# Designing a minibinder for a FAS1-like dehydratase domain

The target, a FAS1-like dehydratase domain-containing protein from Sphingomonadales (possibly a single domain of it): MNGVPADVLALIGQPQFAQVSDGMVEAGAIRLFAAAVQDATPAYWADDPAQVVAPPALLSAWNRPVTWNPDGNIGTTGLALHHLIKDKLGLPRAIVTEMESEIAAPIRPGMKVRSEQILVELGEPSTTRLGDGRYWTIRVEYRDHADGVLLGAETLRLFGYGEVGLA

The starting binder, 66 residues long: DFKRQISKIVLTDEQIELIDKIKKGDGPELVEDVTFTLKTNNKEVEVSLKQLLQSSDQFSKLLLAS

This is the structural model for those sequences.
């Protein structure tokens, strides 16, 4: 990978920024979401919490840190690895160009979710309508904190650009 | 047994340029004109950029964050 700092290349495939959710998956939150999008899927509405399964759209929500709390701000939200890559490559702008999500196991009320972020791929220099830059791909894996079982993953492809001095 | 569920969004060049303009502050009203096709195992669903921004989810913040 030409021109890439060695410490960025060393990140490829290495889980970073492990985080355990502050709270748990909640049936009430699932019902509120299902109502908001008018989704009648029976598993979202079950009276017995043991029968409730969270919708795919909420995968990242269970592990999202609050933006404020009485003790002060929680740091960088969500994708600390993304910001690290931007800084190391000197590419101050970035935009998501693709996102894929997968639910690999049922997500149920009472679970605490652990996440880790992985740099999967770093592209060669390329040019798009946004200018010169690079693509990179980040995978965020979400696991049941209790047993380590993979619950799902989000994979984001981003294009970083706007390098200072490339006018 | 549980079946894996996969969904994907791929932005077109036009959508990417529009989002870039919005992030630079050049056209906040344009959020109503952008839609995406979310492809799932079972169906395709159209979602709007306005809906994503209002959700305040991690994807929306990353999509429009610097």
């Amino acid at each position: 990978m030409n021109g890439v700092p060695a410490d960025v290349l060393a990140l490829i495939g290495q889980p970073q920024f492990a985080q355990v959710s502050d709270g748990m998956v909640e049936a009430g939150a699932i019902r509120l979401f299902a109502a908001a999008v008018q989704d009648a899927t029976p598993a979202y509405w079950a009276d017995d919490p043991a029968q409730v399964v969270a919708p795919p759209a909420l995968l990242s929500a269970w592990n999202r840190p609050v933006t404020w709390n009485p003790d002060g701000n929680i740091g960088t939200t969500g994708l600390a690895l993304h910001h690290l890559i931007k800084d190391k490559l000197g590419l101050p702008r970035a935009i998501v160009t693709e996102m894929e999500s997968e639910i690999a196991a049922p997500i149920r009320p009472g679970m605490k979710v652990r996440s880790e972020q992985i740099l999967v791929e770093l592209g060669e220099p390329s040019t798009t309508r946004l200018g010169d830059g690079r693509y990179w791909t980040i995978r965020v894996e979400y696991r049941d904190h209790a047993d380590g079982v993979l619950l799902g993953a989000e994979t984001l492809r981003l294009f970083g650009y706007g390098e200072v001095g490339l006018a | 047994d549980f079946k894996r569920q996969i969904s994907k969004i791929v932005l077109t060049d036009e959508q990417i340029e529009l989002i870039d303009k919005i992030k630079k502050g050049d056209g906040p009203e344009l959020v109503e004109d952008v839609t995406f096709t979310l492809k799932t195992n079972n169906k395709e669903v159209e979602v709007s950029l306005k809906q994503l921004l209002q959700s305040s989810d991690q994807f929306s913040k990353l999509l429009l964050a610097s």

All structures and binding outcomes here were computed rather than measured, and they may be mistaken.

## The site

In the starting model, the binder's first strand paired with a target strand: binder Q5, S7, I9 and L11 made backbone hydrogen bonds to target I103, S101, M99 and T97, respectively. At one end, binder F2 rested on target residues I103 to P106. At the other, the binder's first helix lay against target I95, T97, R129 and L130. From the third helix, binder L62 reached target V96.

## Round 1: K61W

Binder K61, in the third helix, had no lasting contact with the target. The predicted effect of K61W on binding was about neutral, so the starting design remained the running best. The tryptophan lay against target S60, R64, G78 and L79, but covering that partly polar surface apparently earned little.

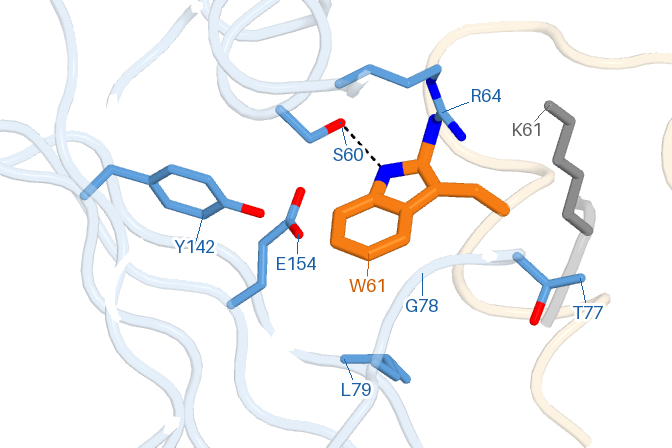
K61W near target S60, R64, G78 and L79, with the old side chain in gray, the new one in orange and target residues in blue. Throughout, dashed lines are the polar contacts of just the one model drawn; the description keeps to bonds found in a majority of the models.

## Round 2: L62F

Binder L62 touched target V96. Modelling placed L62F roughly level with the running best, and the swap was not kept. The ring reached target L79, H82, L156 and L158 as well as V96, while binder S66 lost its backbone hydrogen bond to target K86. This largely hydrophobic pocket seemed to accept either side chain.

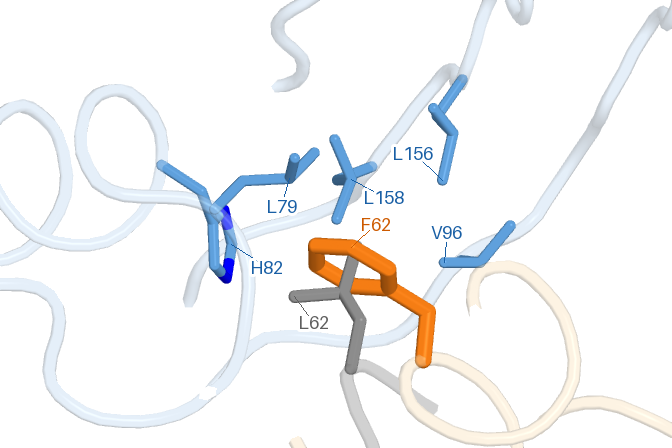
L62F among target L79, H82, V96, L156 and L158.

## Round 3: I16L/K61E

Binder I16, in the first helix, contacted target I95, T97 and L130, while binder K61 had no steady partner. With I16L/K61E, the design was predicted to outperform the running best, and both swaps were carried forward.

Binder L16 kept target I95 and T97, and binder E61 formed a salt bridge with target R64. Binder Q58, F59 and L63 also settled onto target L79, V96 and I95, respectively. The charge pair may have anchored the third helix, though neither swap was tested alone.

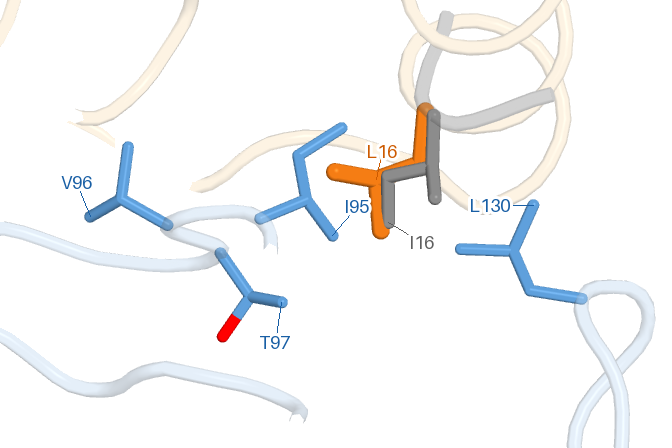
I16L beside target I95, V96, T97 and L130.

## Round 4: S55Q

Binder S55, in the second helix, only grazed target A57. In silico, S55Q raised the expected affinity, and it joined the running best. The glutamine still just brushed that alanine, although binder S7 regained a hydrogen bond to target S101. The local contacts did not explain the gain.

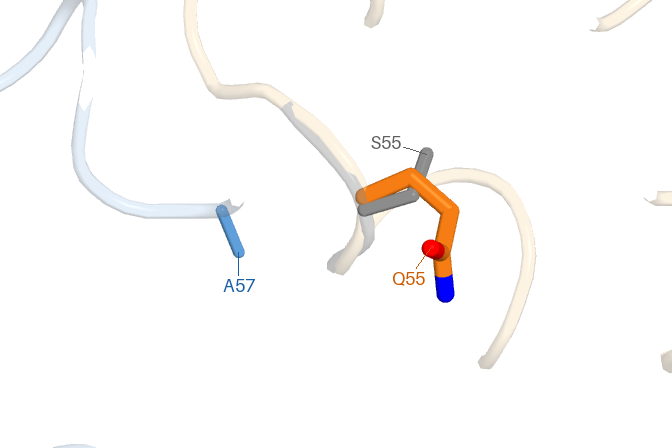
S55Q next to target A57.

## Round 5: S7T/S56K

Binder S7 had a hydrogen bond to target S101 in addition to their backbone pairing. Binder S56, in a loop, touched target M99 and hydrogen-bonded to target E154. S7T/S56K amounted to a large downgrade in predicted binding and was dropped.

Binder T7 kept only the backbone pairing, and K56 traded both of the serine's contacts for a backbone hydrogen bond to target R64. Several third-helix contacts also disappeared. Small polar side chains probably suited these positions, but the cost could not be assigned to either swap.

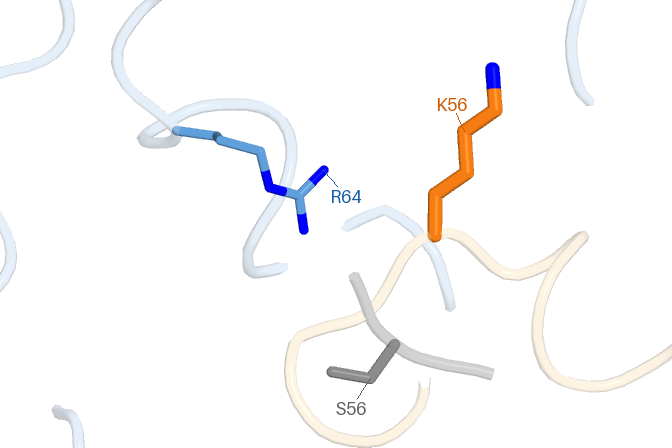
S56K near target R64, with the old binder overlaid on the new pose.

## Round 6: I9V

Binder I9 paired with target M99 through the backbone. The computed effect of I9V was roughly neutral, and the running best kept isoleucine. The pairing survived, plausibly because both residues are β-branched and favor strands. Elsewhere, binder R4 and F59 picked up target A104 and L156, while binder S7 lost a hydrogen bond to target S101.

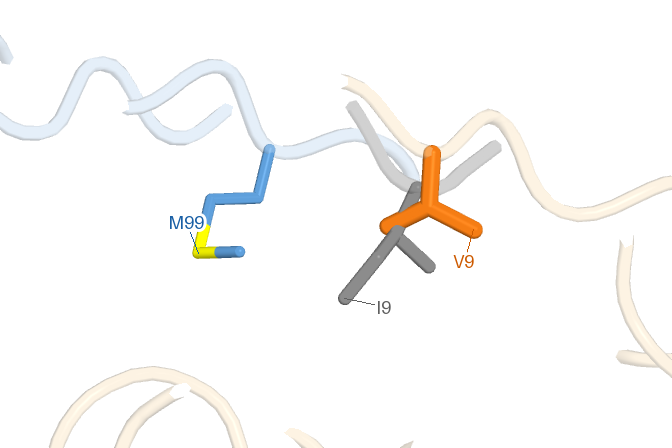
I9V opposite target M99.

## Round 7: D57L/Q58F

Binder D57 skimmed target A57, S60, A61 and R64. Binder Q58 made a backbone hydrogen bond with target S60 and leaned on target L79. The prediction put D57L/Q58F far below the running best.

The binder shifted, leaving its F58 on target A61 and its L57 scarcely touching target R64. Binder S56 lost target M99 and E154, and binder F59 lost target V96. One or both hydrophobic replacements may have unseated the third helix.

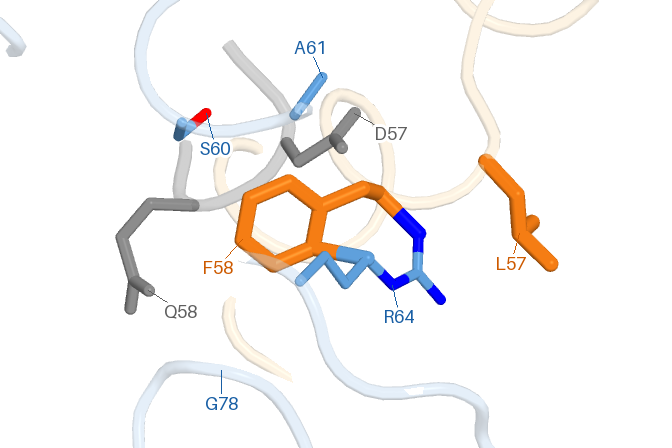
D57L/Q58F near target S60, A61, R64 and G78, with the old binder overlaid on the new pose.

## Round 8: I9P

Binder I9 sat within the paired strand, bonded to target M99. With I9P in place, the running best remained by far the better predicted binder. The variant could not be placed reliably on the target. Proline lacks an amide hydrogen and restricts the backbone, so it likely disrupted the strand pairing.

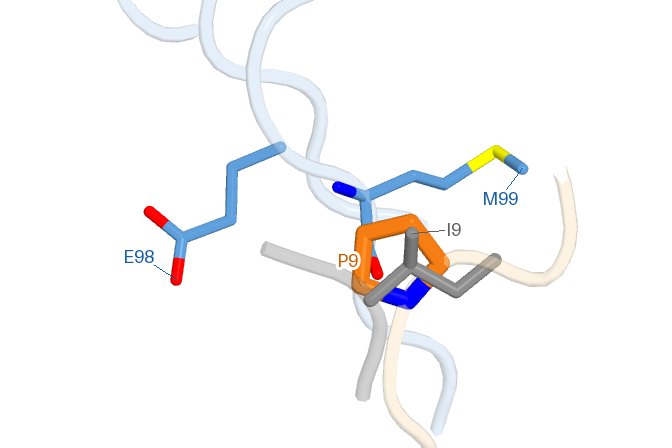
I9P beside target E98 and M99.

## Round 9: V10D/Q55W

Binder V10 rested on target E98, and binder Q55 lightly touched target A57. In silico, V10D/Q55W sharply lowered the expected affinity.

Binder D10 put a negative charge beside target E98, while binder W55 spread over target A57, M99 and S101. Hydrogen bonds from binder S7 to target S101 and binder Q58 to target S60 were lost. Charge repulsion, crowding by the ring, or both could have been responsible.

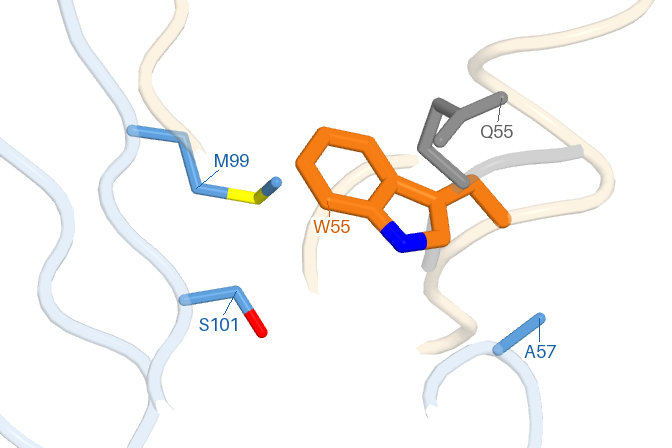
Q55W with target A57, M99 and S101.

## Round 10: K24A/Q58D

Binder K24 lay near the similarly charged target R93, and binder Q58 engaged target S60 and L79. K24A/Q58D came out as a downgrade in modelled binding.

Binder A24 made no steady contact, and binder D20 gained a salt bridge with target R93. Binder D58 formed a salt bridge with target R64 and a hydrogen bond with target Y142, but also pressed against the acidic target E154. That repulsion may have outweighed the gains, although the two swaps were not separated.

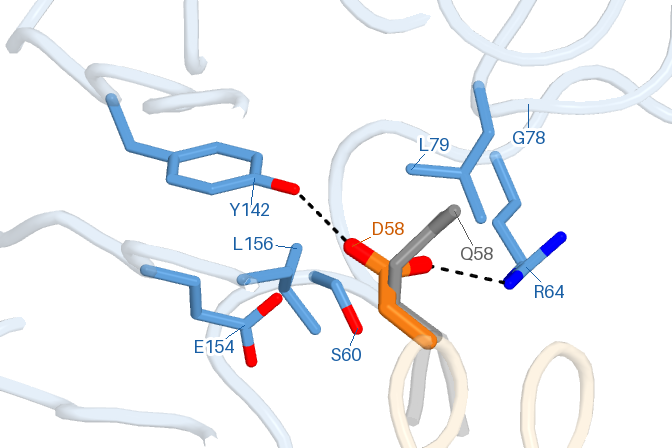
Q58D among target S60, R64, L79, Y142 and E154.

## Round 11: L16F/L62V

Binder L16 lay on target I95 and T97, and binder L62 by now nestled among target H82, V96, L156 and L158. The predicted effect of L16F/L62V was strongly detrimental.

Binder F16 added target L130, while binder V62 lost target L156 and gained I95. The hydrogen bonds from binder S56 to target E154 and binder Q58 to target S60 vanished. Valine, shorter and less suited to a helix, may have fitted the pocket poorly, but the bulkier F16 could also have contributed.

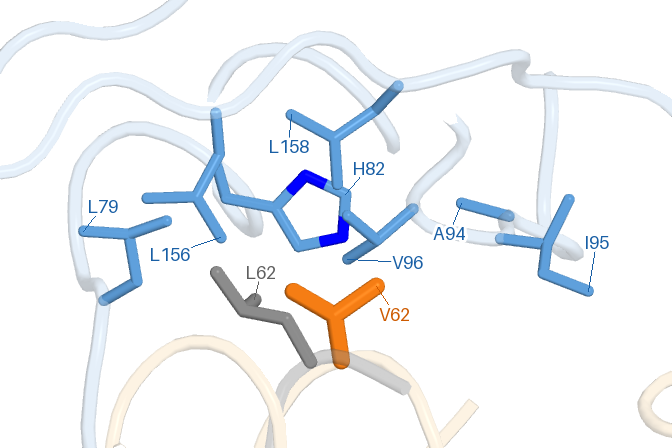
L62V among target H82, I95, V96, L156 and L158.

## Round 12: S60Q

The binder's own S60, in the third helix, had no persistent target contact. Modelling placed S60Q above the running best, and the swap was carried forward. The glutamine found no steady partner either, so contacts offered no explanation. Its greater preference for helices may have stabilized this part of the binder.

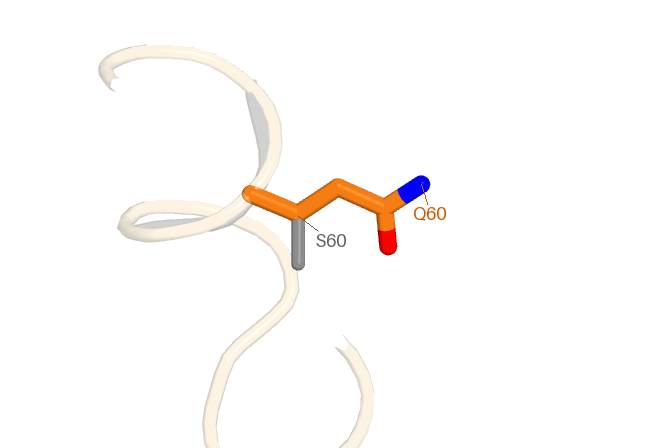
Binder S60Q, with no target residue near enough to show.

## Round 13: Q58A

Binder Q58 still contacted target S60 and L79. With Q58A, the design was predicted to fall far behind the running best. The alanine touched target L156 instead, and binder Q54, S56 and L63 lost their links to target V37, E154 and I95, respectively. This lone swap suggested that glutamine helped seat the region, consistent with the poorer designs carrying phenylalanine or aspartate here.

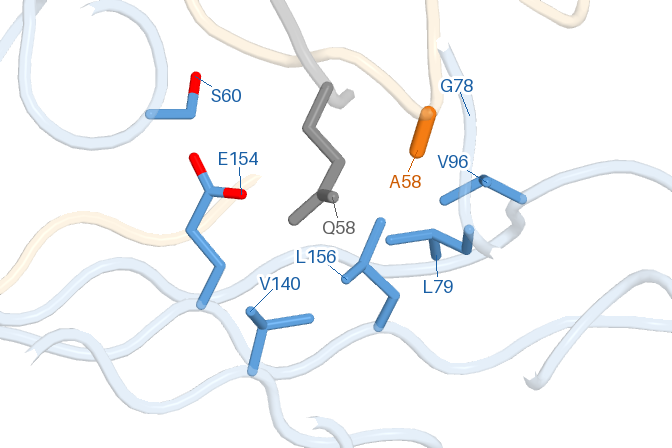
Q58A near target S60, L79, E154 and L156.

## Round 14: I9V

Binder I9, paired with target M99, was again changed to valine, now in a design containing S60Q. In silico, I9V greatly lowered the expected affinity. The backbone bond held, but binder Q54 lost target V37 and binder L63 lost target I95. These distant changes did not clearly explain the contrast with round 6, a warning that a neutral result need not carry over to another background.

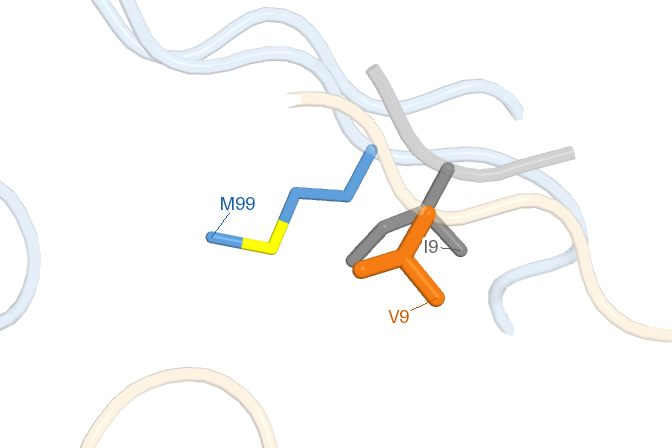
I9V alongside target M99.

## Round 15: K21A/K23Q

In the first helix, binder K21 had no stable target contact, and binder K23 only brushed target A94 and I95. K21A/K23Q was a large downgrade in computed binding.

Binder A21 remained without a partner, and Q23 grazed target I95 and Y161. Some contacts appeared elsewhere, but binder L16, Q54 and Q58 lost links to target I95, V37 and S60, respectively. Removing two positive charges may have disturbed the binder's own structure, though the cause remained unclear.

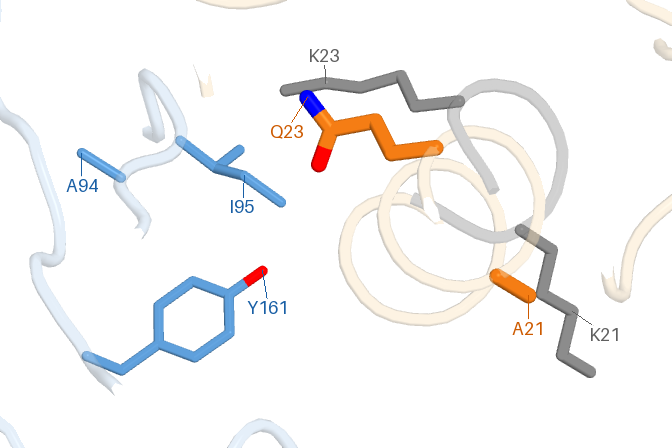
K21A/K23Q with target A94, I95 and Y161.

## Round 16: L64D

Binder L64, in the third helix, made no regular contact with the target. The predicted effect of L64D was severely detrimental, and no dependable bound arrangement emerged. The leucine may have supported the binder's hydrophobic core, where a charged aspartate would be costly.

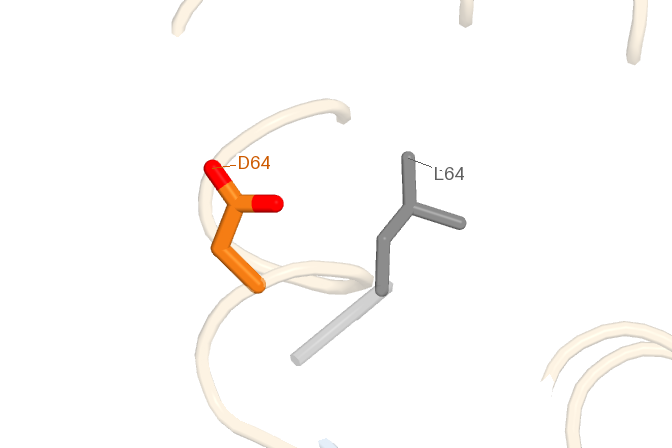
L64D overlaid on the earlier design's pose, with no target residue near enough to show.

## The final design

The overall best came from round 12 and carried I16L/S55Q/S60Q/K61E. It was predicted to bind far better than the start, and its interface was modelled with confidence.

Its sequence: DFKRQISKIVLTDEQLELIDKIKKGDGPELVEDVTFTLKTNNKEVEVSLKQLLQQSDQFQELLLAS

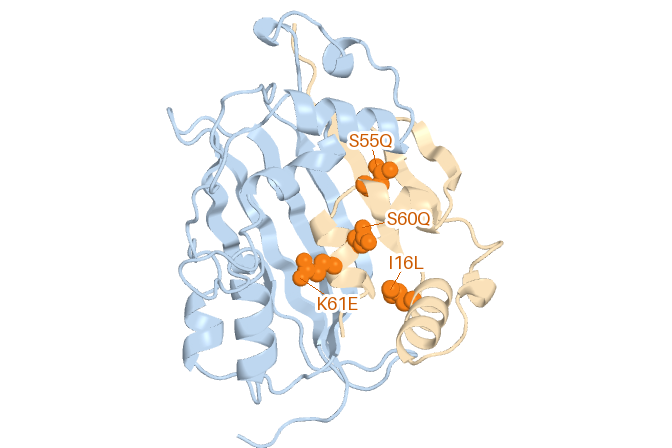
The final complex, with the target in pale blue, the binder in pale orange and side chains that differ from the start as orange spheres.

## What this target wants from a binder

The predictions favored an unbroken strand, with binder positions 5, 7, 9 and 11 paired along target T97 to I103. The best design kept an aromatic F2 at one end, a small hydrogen-bonding S7, isoleucine at 9 and an uncharged V10. Its first helix offered aliphatic L16 to target I95 and T97, and acidic E17 and D20 to target R129 and R93.

Around the third helix, the favored binder combined a small polar S56 for target E154, glutamine at 58 for target S60 and L79, and acidic E61 for target R64. Hydrophobic binder F59, L62 and L63 gathered around target V96. Glutamine was preferred to serine at binder 55 and 60 despite little or no contact.

The predictions argued against proline at binder 9 (and valine in the final background), alanine at 58 and aspartate at 64. Less directly, paired swaps cautioned against acids beside target E98 or E154, bulky replacements at binder 55 to 58, and removing both K21 and K23. Extra contacts alone did not ensure better predicted binding.